Our target is a heavy-metal-associated domain-containing protein from an uncultured Duncaniella species.

The target sequence: MTFKVSGMACVHCRNRVADAVSKVCGVESADVDLGKATLTVSGDMDSDAVMEAVRVAGYEIEPVEPA

The starting antibody Fv, with VH and VL each numbered sequentially: VH: QVQLVQSGAEVKKPGSSVKVSCKASGGTLSDSLVSWVRQAPGQGLEWMGWITPAFDSENYAQKFQGRVIITADESSNTAYMELNSLKSEDTAVYYCAKKDLNLGDGGRINFNVTLDIWGQGTMVTVSS VL: DIVLTQTPLSLPVSLGDQASISCRSSQSLLLTDGSNALHWYLQKPGQSPKLLIYKGSNRFSGVPDRFSGSGSGTDFTLKISRVEAEDLGVYFCSQGYRNGPLTFGAGTKLELK

Predicted starting complex, target first:
Amino acid sequence: MTFKVSGMACVHCRNRVADAVSKVCGVESADVDLGKATLTVSGDMDSDAVMEAVRVAGYEIEPVEPA
Amino acid sequence: QVQLVQSGAEVKKPGSSVKVSCKASGGTLSDSLVSWVRQAPGQGLEWMGWITPAFDSENYAQKFQGRVIITADESSNTAYMELNSLKSEDTAVYYCAKKDLNLGDGGRINFNVTLDIWGQGTMVTVSS
Amino acid sequence: DIVLTQTPLSLPVSLGDQASISCRSSQSLLLTDGSNALHWYLQKPGQSPKLLIYKGSNRFSGVPDRFSGSGSGTDFTLKISRVEAEDLGVYFCSQGYRNGPLTFGAGTKLELK
Repeated sequence: MTFKVSGMACVHCRNRVADAVSKVCGVESADVDLGKATLTVSGDMDSDAVMEAVRVAGYEIEPVEPA
Repeated sequence: QVQLVQSGAEVKKPGSSVKVSCKASGGTLSDSLVSWVRQAPGQGLEWMGWITPAFDSENYAQKFQGRVIITADESSNTAYMELNSLKSEDTAVYYCAKKDLNLGDGGRINFNVTLDIWGQGTMVTVSS
Repeated sequence: DIVLTQTPLSLPVSLGDQASISCRSSQSLLLTDGSNALHWYLQKPGQSPKLLIYKGSNRFSGVPDRFSGSGSGTDFTLKISRVEAEDLGVYFCSQGYRNGPLTFGAGTKLELK
């Protein structure tokens, strides 16, 4: 799953997003790309749960179609 | 080489608490997931919880929820495990162990845990 | 929690024997990248455990090639092609499936006959 994440400016933002995602049931791995403002998550998890966790951490998030 | 050095053996009375330290040398805990695992005499391994110091985030095994507190101090490169309300069945060797997370340079972070490097163990004896 | 069942619990051998240890998981440990979240540790007498095999079949750094891991999903095997004295101890399988809690098998004691 790939998402666009707004409001990430630095490494602290990357770690906050990674932390939020790490708690979503079924997550295996995450890649937070500050340059592209994207989050890619692998595992067996609900996309709405991923987006909610990131929004609770204080960031705007929306789904992106696969590249 | 990364090493984990734990605090020394402790003898405790029932109802008290113990805090075991785990100091990393030759590497940093800031890029790691640190787990605590115990082994009662002659028995198997039991996972207690982990901490990810960079996230300041911890996860506890349900059995220990409410009795265990896992913390980390990045400035001293040390993780801690505190177990409260000790009982005789808490007599065990307590191990810290770590896995490096790929937190630097924007790499992918894997949450499926291995225990790559282990401390030497800390014997905690709980007796009246 | 995911239950890991090891067999046998005790494995008497002579030096030079081949040894085989089984670990069965209560659910599949297969990850989305095709690897398995099943790992093997050796605890030698008086020592802390050490990682031998990770993700089903990968030898950790410094582990001799006489150790091999195989299997997928729920059934896993650790093999030692020729047992040496330094291989004696207790072998544990462990799972780190996704972001869930860790569990361990009960252990298999590899000991001299």

Every structure here was computed, and every statement about binding is a prediction from those models rather than a measurement.

The first round tried VL R98L, in CDR-L3, and relative to the starting design, predicted binding improved. The arginine had packed against target G26, E28 and D44 and formed salt bridges with both acids, whereas the leucine only grazed S22 on the target's helix. Around it, the interface shifted. VH F111 gained packing on target V21, VL T32 on D44, and VL N99 on K23, while hydrogen bonds were lost from VH S57 to target D19 and from VL N99 to the backbone of target V24 and G26.

Why might giving up salt bridges help? Charged groups pay a price for leaving water, and the new packing may have been worth more than those pairings. The leucine was carried forward.

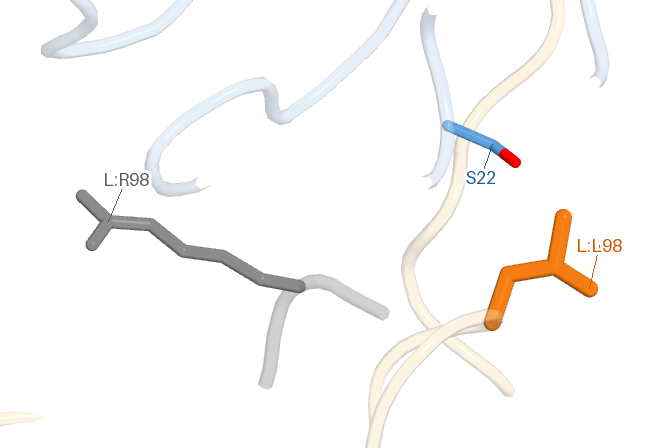
VL R98L near target S22, with the old binder laid onto the new pose, the old side chain in gray, the new one in orange and the target in blue. These views use one predicted model apiece and draw its polar contacts as dashes; the text follows the consensus of the predictions, so the two can differ.

Next came VH L103F/G107V, both in CDR-H3. For the binder in complex with the target, this was predicted to be a strongly affinity-reducing change. The leucine's backbone had made a hydrogen bond to target R14, and the phenylalanine packed against that arginine instead. The glycine had lain lightly against target R14, A30 and D31, and the valine brushed A30, D31 and V32. The lost hydrogen bond may have mattered, or a branched valine may have strained a loop shaped around glycine. We kept neither swap.

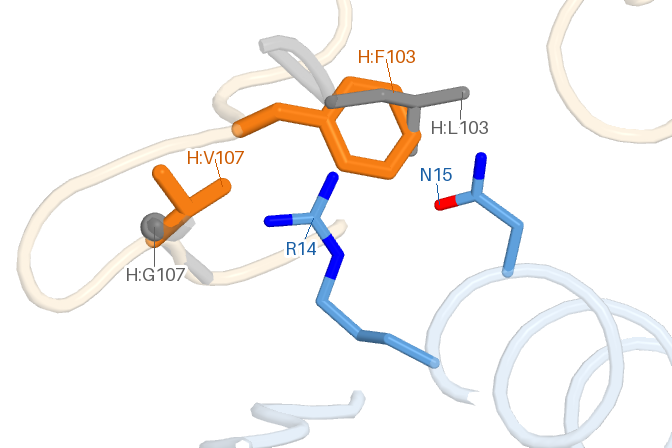
VH L103F/G107V, with target R14 and N15.

In round three, VH A54N in CDR-H2 decreased the binder's predicted affinity for the target. Alanine and asparagine both made only glancing contact with N15 on the target's helix, so the contacts offered little explanation. Possibly the larger, polar side chain gave up some water without finding a partner in return. The alanine stayed.

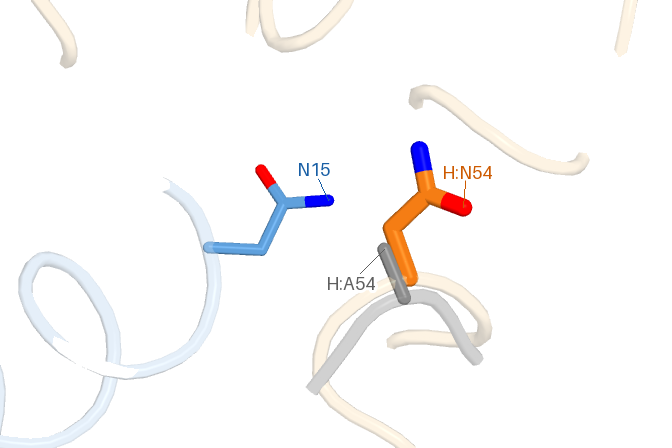
VH A54N beside target N15.

Then we had VH L103Y with VL N99H, and relative to the best design so far, predicted binding was about the same. The tyrosine lost the backbone hydrogen bond to target R14 and only skimmed that residue. Over in CDR-L3, the histidine kept the asparagine's packing on target K23 and added both packing and a hydrogen bond at S22. A loss in one loop may have offset a gain in the other, or both may have been minor. Either way, an aromatic ring at VH 103 could be tolerated in this pairing. Neither swap was adopted.

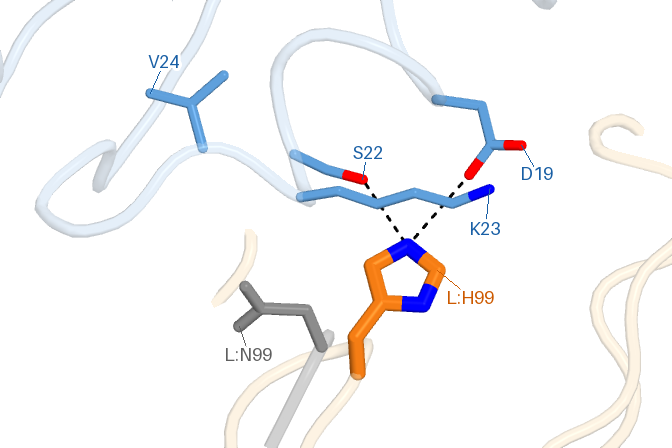
VL N99H, with target D19, S22, K23 and V24.

Round five paired VH F55K with VL N99Y, a variant predicted to be sharply affinity-reducing. It could not be placed on the target with confidence, so we had only the old contacts to reason from. The phenylalanine, in CDR-H2, had rested on target N15, A18 and D19, and the asparagine on target K23. A flexible, charged lysine is a poor substitute for a flat ring against a helix, even with an aspartate nearby, and tyrosine may have been too bulky at the helix's end. Both were dropped.

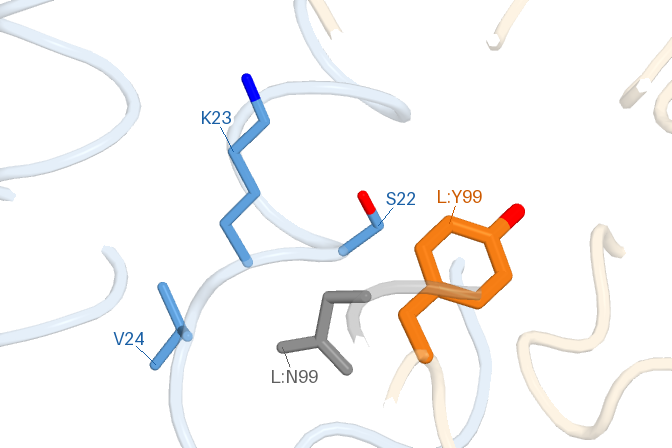
VL N99Y, with target S22, K23 and V24.

Back in CDR-H3, the VH G106T/I109E change greatly decreased predicted affinity. Again, no reliable pose emerged. The glycine had sat just within reach of target R14 and D31, while the isoleucine had paired, backbone to backbone, with A30 on a target strand. Glutamate can make that same bond in principle, but it brings a negative charge to a strand that already carries acids, and threonine restricts the backbone more than glycine does. Either could have unsettled the loop, and we left both behind.

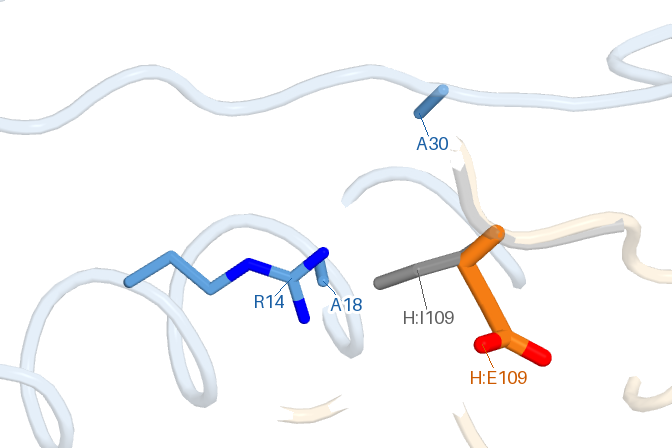
VH I109E, with target R14, A18 and A30.

Round seven stayed in that loop with VH N110K/F111P, and against the best design so far, predicted binding deteriorated severely. The modelled complex was too uncertain to show new contacts. The asparagine had been only marginally involved with target E28 and S29, but look at what the phenylalanine had been doing. It had packed on target V21, S22, V27, E28, S29 and A30, spanning helix and strand, and its backbone had bonded to the backbone of E28. Proline has neither the large aromatic ring nor a backbone NH to donate. That made it the likelier culprit, although it was not tested alone. The pair was discarded.

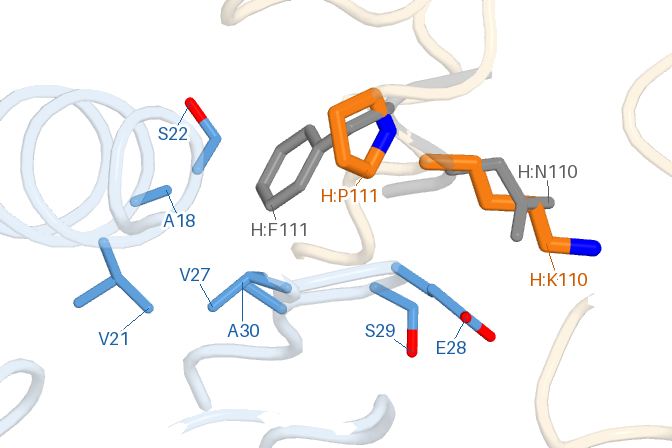
VH N110K/F111P, with target A18, V21, S22, V27, E28, S29 and A30.

The following round combined VH F55L with VL L98V, which was computed to be an affinity-reducing change. Leucine at VH 55 still packed on target N15 and D19 but no longer on A18. Valine at VL 98 lost the light touch on target S22 and found no steady contact elsewhere. Both swaps kept hydrophobic character while shrinking the side chain, which suggests that reach mattered along this helix. Neither was retained.

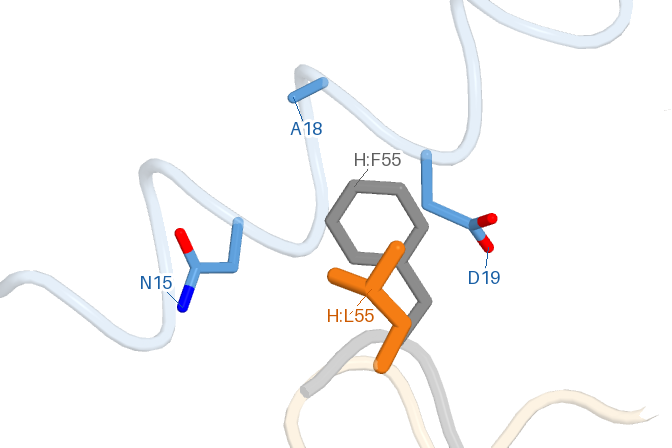
VH F55L, with target N15, A18 and D19.

In round nine, VL T32F/L98Y lowered the binder's predicted affinity by a wide margin. The threonine, in CDR-L1, had held target E28 through both its backbone and its hydroxyl, while packing on E28, G43 and D44. Phenylalanine kept the backbone bond and the packing on G43 and D44, but lost the side-chain bond and the packing on E28. The tyrosine went beyond the leucine's faint contact, packing on target S22 and hydrogen-bonding to D19. Meanwhile, VH F111 lost its contact with target V21. My reading is that taking a hydroxyl away from the glutamate was costly, though the tyrosine may have contributed. Both were set aside.

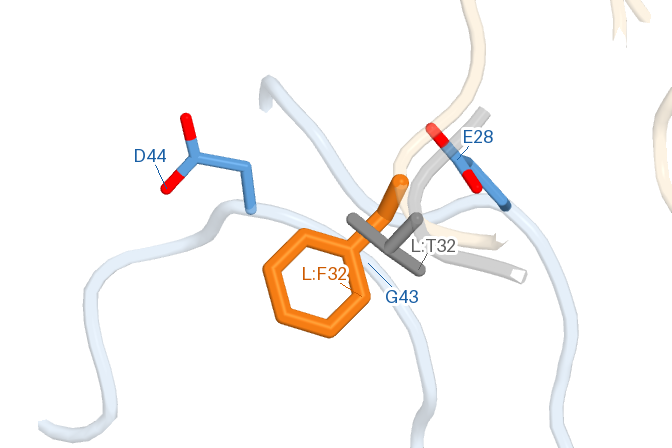
VL T32F, with target E28, G43 and D44.

Then came a single swap in CDR-H3, VH R108H, and predicted binding stayed about level with the best design so far. The arginine had hydrogen-bonded to target S29 and S42 and packed on S29. Histidine gave up those bonds but packed on S29 and D31, and made its own hydrogen bond to D31. Apparently this polar strand surface could be satisfied in more than one way. With no clear gain, the arginine remained.

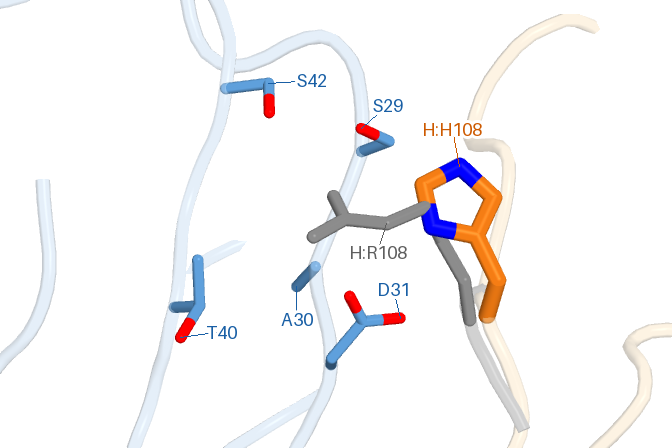
VH R108H, with target S29, A30, D31, T40 and S42.

Round eleven was VH S57R/F111R, predicted to be a heavily affinity-reducing variant. It yielded no trustworthy pose. The serine, in CDR-H2, had only skirted target D19, whereas the phenylalanine had covered the patch between helix and strand. Arginine might look attractive near the target's acids, but at VH 111 it would put a charge against target V21, V27 and A30. That probably hurt, although we could not separate it from the other swap. We took neither forward.

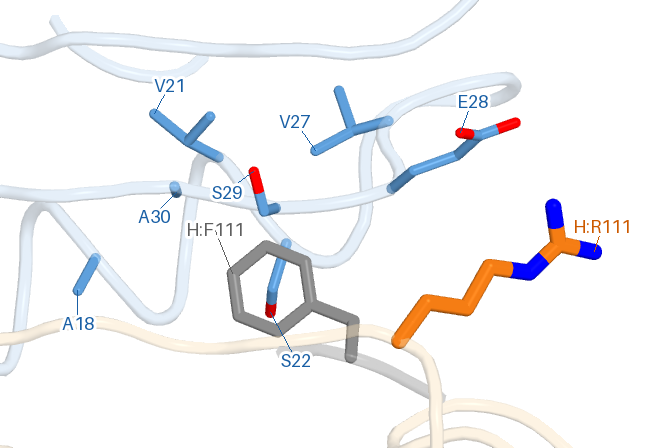
VH F111R, with target A18, V21, S22, V27, E28, S29 and A30.

Next, VH S57T with VL L31T left the binder's predicted affinity essentially unaltered. Threonine at VH 57 remained on the fringe, brushing target K23 as well as D19. Threonine at VL 31, in CDR-L1, packed on target E28 just as leucine had, and VL Y97 now packed on that glutamate too. So a smaller, more polar residue could keep the contact, but the pair brought no evident benefit and was not kept.

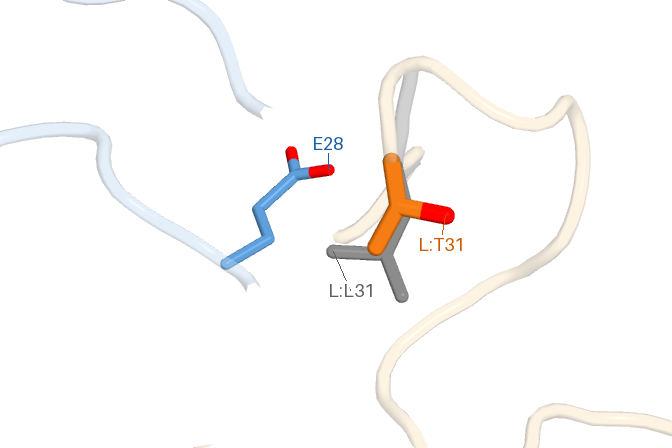
VL L31T beside target E28.

In round thirteen we had VH A54D/D105S, and relative to the best design so far, predicted binding deteriorated. Aspartate at VH 54 only grazed target N15, as alanine had. In CDR-H3, the original aspartate had been loosely in touch with target R14, and serine made no lasting contact. Losing a negative charge near that arginine may have cost something. The result also echoed VH A54N, with another larger polar group gaining no partner. Both swaps were dropped.

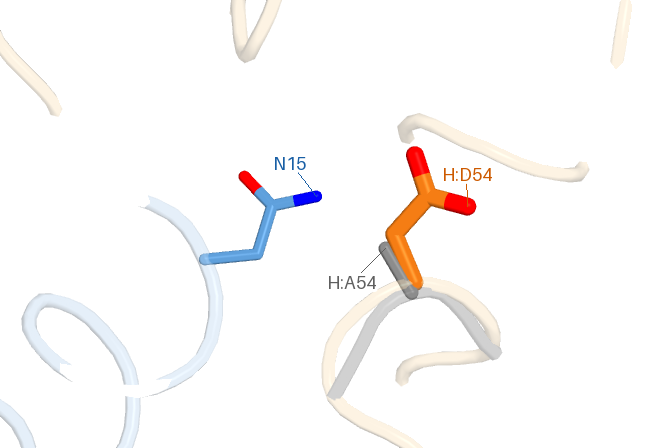
VH A54D beside target N15.

The VH F55Y/R108K variant came next, and it was predicted to be a large affinity-reducing change. Tyrosine kept the phenylalanine's packing on target N15, A18 and D19. Lysine still packed on target S29, but it lost the arginine's hydrogen bonds to S29 and S42 and, unlike histidine, formed no replacement. This hints that hydrogen bonding mattered more than positive charge at VH 108, though a cost from the tyrosine's hydroxyl could not be excluded. The best design so far stood.

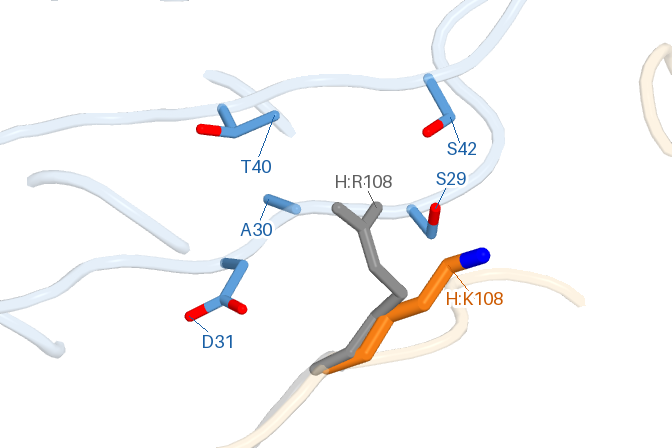
VH R108K, with target S29, A30, D31, T40 and S42.

Round fifteen brought VH G107A with VL D33E, which increased the binder's predicted affinity for the target. The direct contacts explained little. Alanine brushed target A30, D31 and V32, where glycine had brushed R14, A30 and D31, and at VL 33 in CDR-L1 either acid lay at the edge of contact with target E28. Elsewhere, VH D105 gained a hydrogen bond to the backbone of target L34 and packed on the target's D33, despite bringing like charges together. Perhaps alanine steadied CDR-H3 without the bulk of the valine tried earlier, but neither swap was isolated. Both were carried forward.

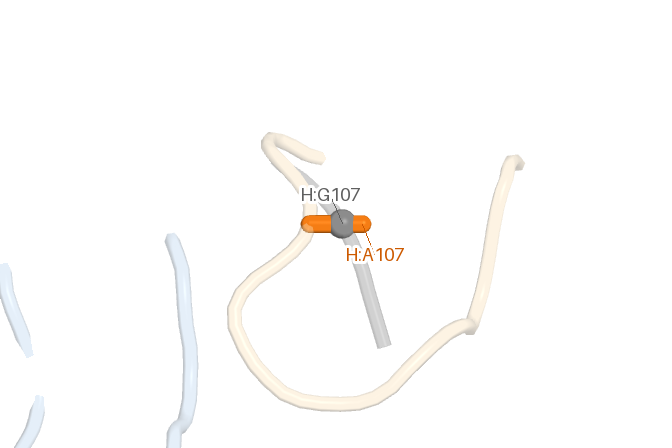
VH G107A, with no target residue close enough to be drawn.

On that background we tried VL L31T/L98F, and relative to the best design so far, predicted binding improved. The threonine preserved the leucine's packing on target E28, and VL Y97 again joined in. The phenylalanine packed against target S22, which leucine had scarcely reached, and VH S57 regained its hydrogen bond to target D19. It is tempting to credit the ring, since VL L31T had appeared in a neutral round, but its partner and background were different then. We kept the two together.

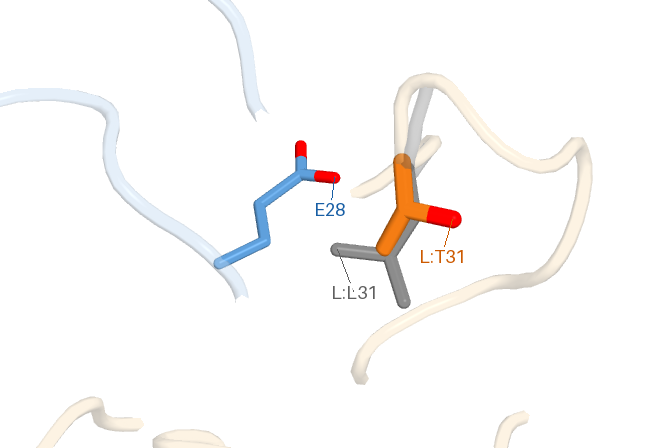
VL L31T beside target E28.

Round seventeen tested VL Y97D in CDR-L3, and this was predicted to be an affinity-reducing change. The tyrosine had packed on target E28, while the aspartate held no steady contact with the target. The swap removed a broad packing surface and introduced a negative charge near a glutamate, and either could account for the loss. The tyrosine stayed.

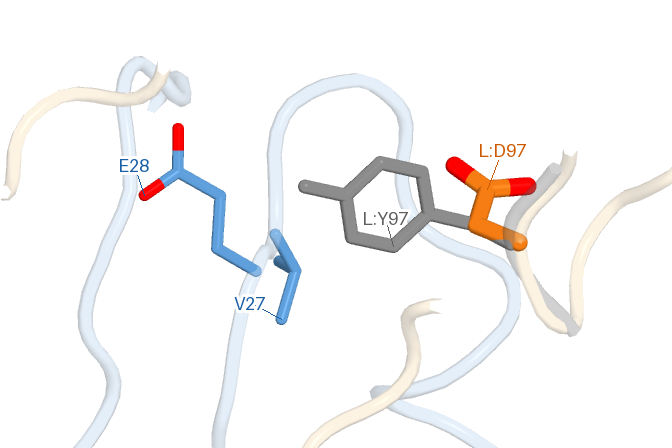
VL Y97D, with target V27 and E28.

That left the design from round sixteen as the best overall. It differed from the start by VH G107A and VL L31T/D33E/R98F, had a confidently modelled interface, and was predicted to bind far better than the starting antibody.

Its sequence: VH: QVQLVQSGAEVKKPGSSVKVSCKASGGTLSDSLVSWVRQAPGQGLEWMGWITPAFDSENYAQKFQGRVIITADESSNTAYMELNSLKSEDTAVYYCAKKDLNLGDGARINFNVTLDIWGQGTMVTVSS VL: DIVLTQTPLSLPVSLGDQASISCRSSQSLLTTEGSNALHWYLQKPGQSPKLLIYKGSNRFSGVPDRFSGSGSGTDFTLKISRVEAEDLGVYFCSQGYFNGPLTFGAGTKLELK

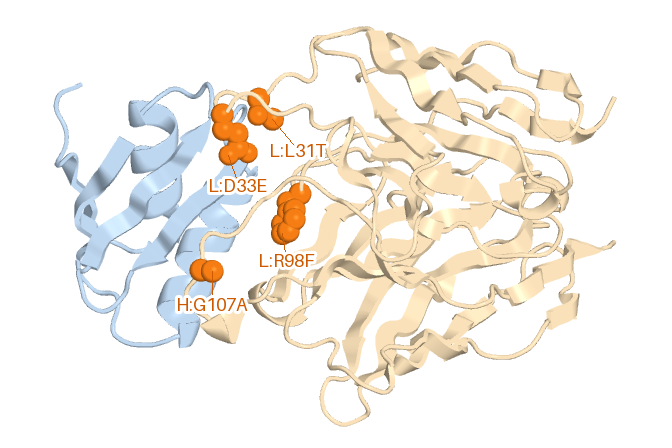
The whole final complex, with the target in pale blue, the binder in pale orange and the side chains that differ from the start as orange spheres.

So what does this target want? The predictions favored a binder that covers its helix and the neighboring strand together. At the center was the aromatic ring of VH F111, lying across target V21, S22 and V27 through A30, with the backbones of VH I109 and F111 bonded to the strand. Along the helix, they favored phenylalanine at VH 55 against target N15, A18 and D19, a small alanine at VH 54, and a hydrophobic leucine or phenylalanine at VL 98 near target S22. The backbones of VH L103 and A54 added hydrogen bonds to target R14 and N15.

On the polar strand surface, the predictions favored a hydrogen-bonding arginine or histidine at VH 108. Around target E28, they favored the hydroxyl of VL T32, with packing from VL T31 and Y97.

The clearest things to avoid, from single swaps, were asparagine at VH 54, aspartate at VL 97, and arginine at VL 98, despite its salt bridges. Paired swaps argued more tentatively against giving up phenylalanine at VH 55 or 111, and against branched residues at VH 106 or 107, glutamate at VH 109, lysine at VH 108 and a bulky ring at VL 32. Whether these preferences hold for real proteins remains to be measured.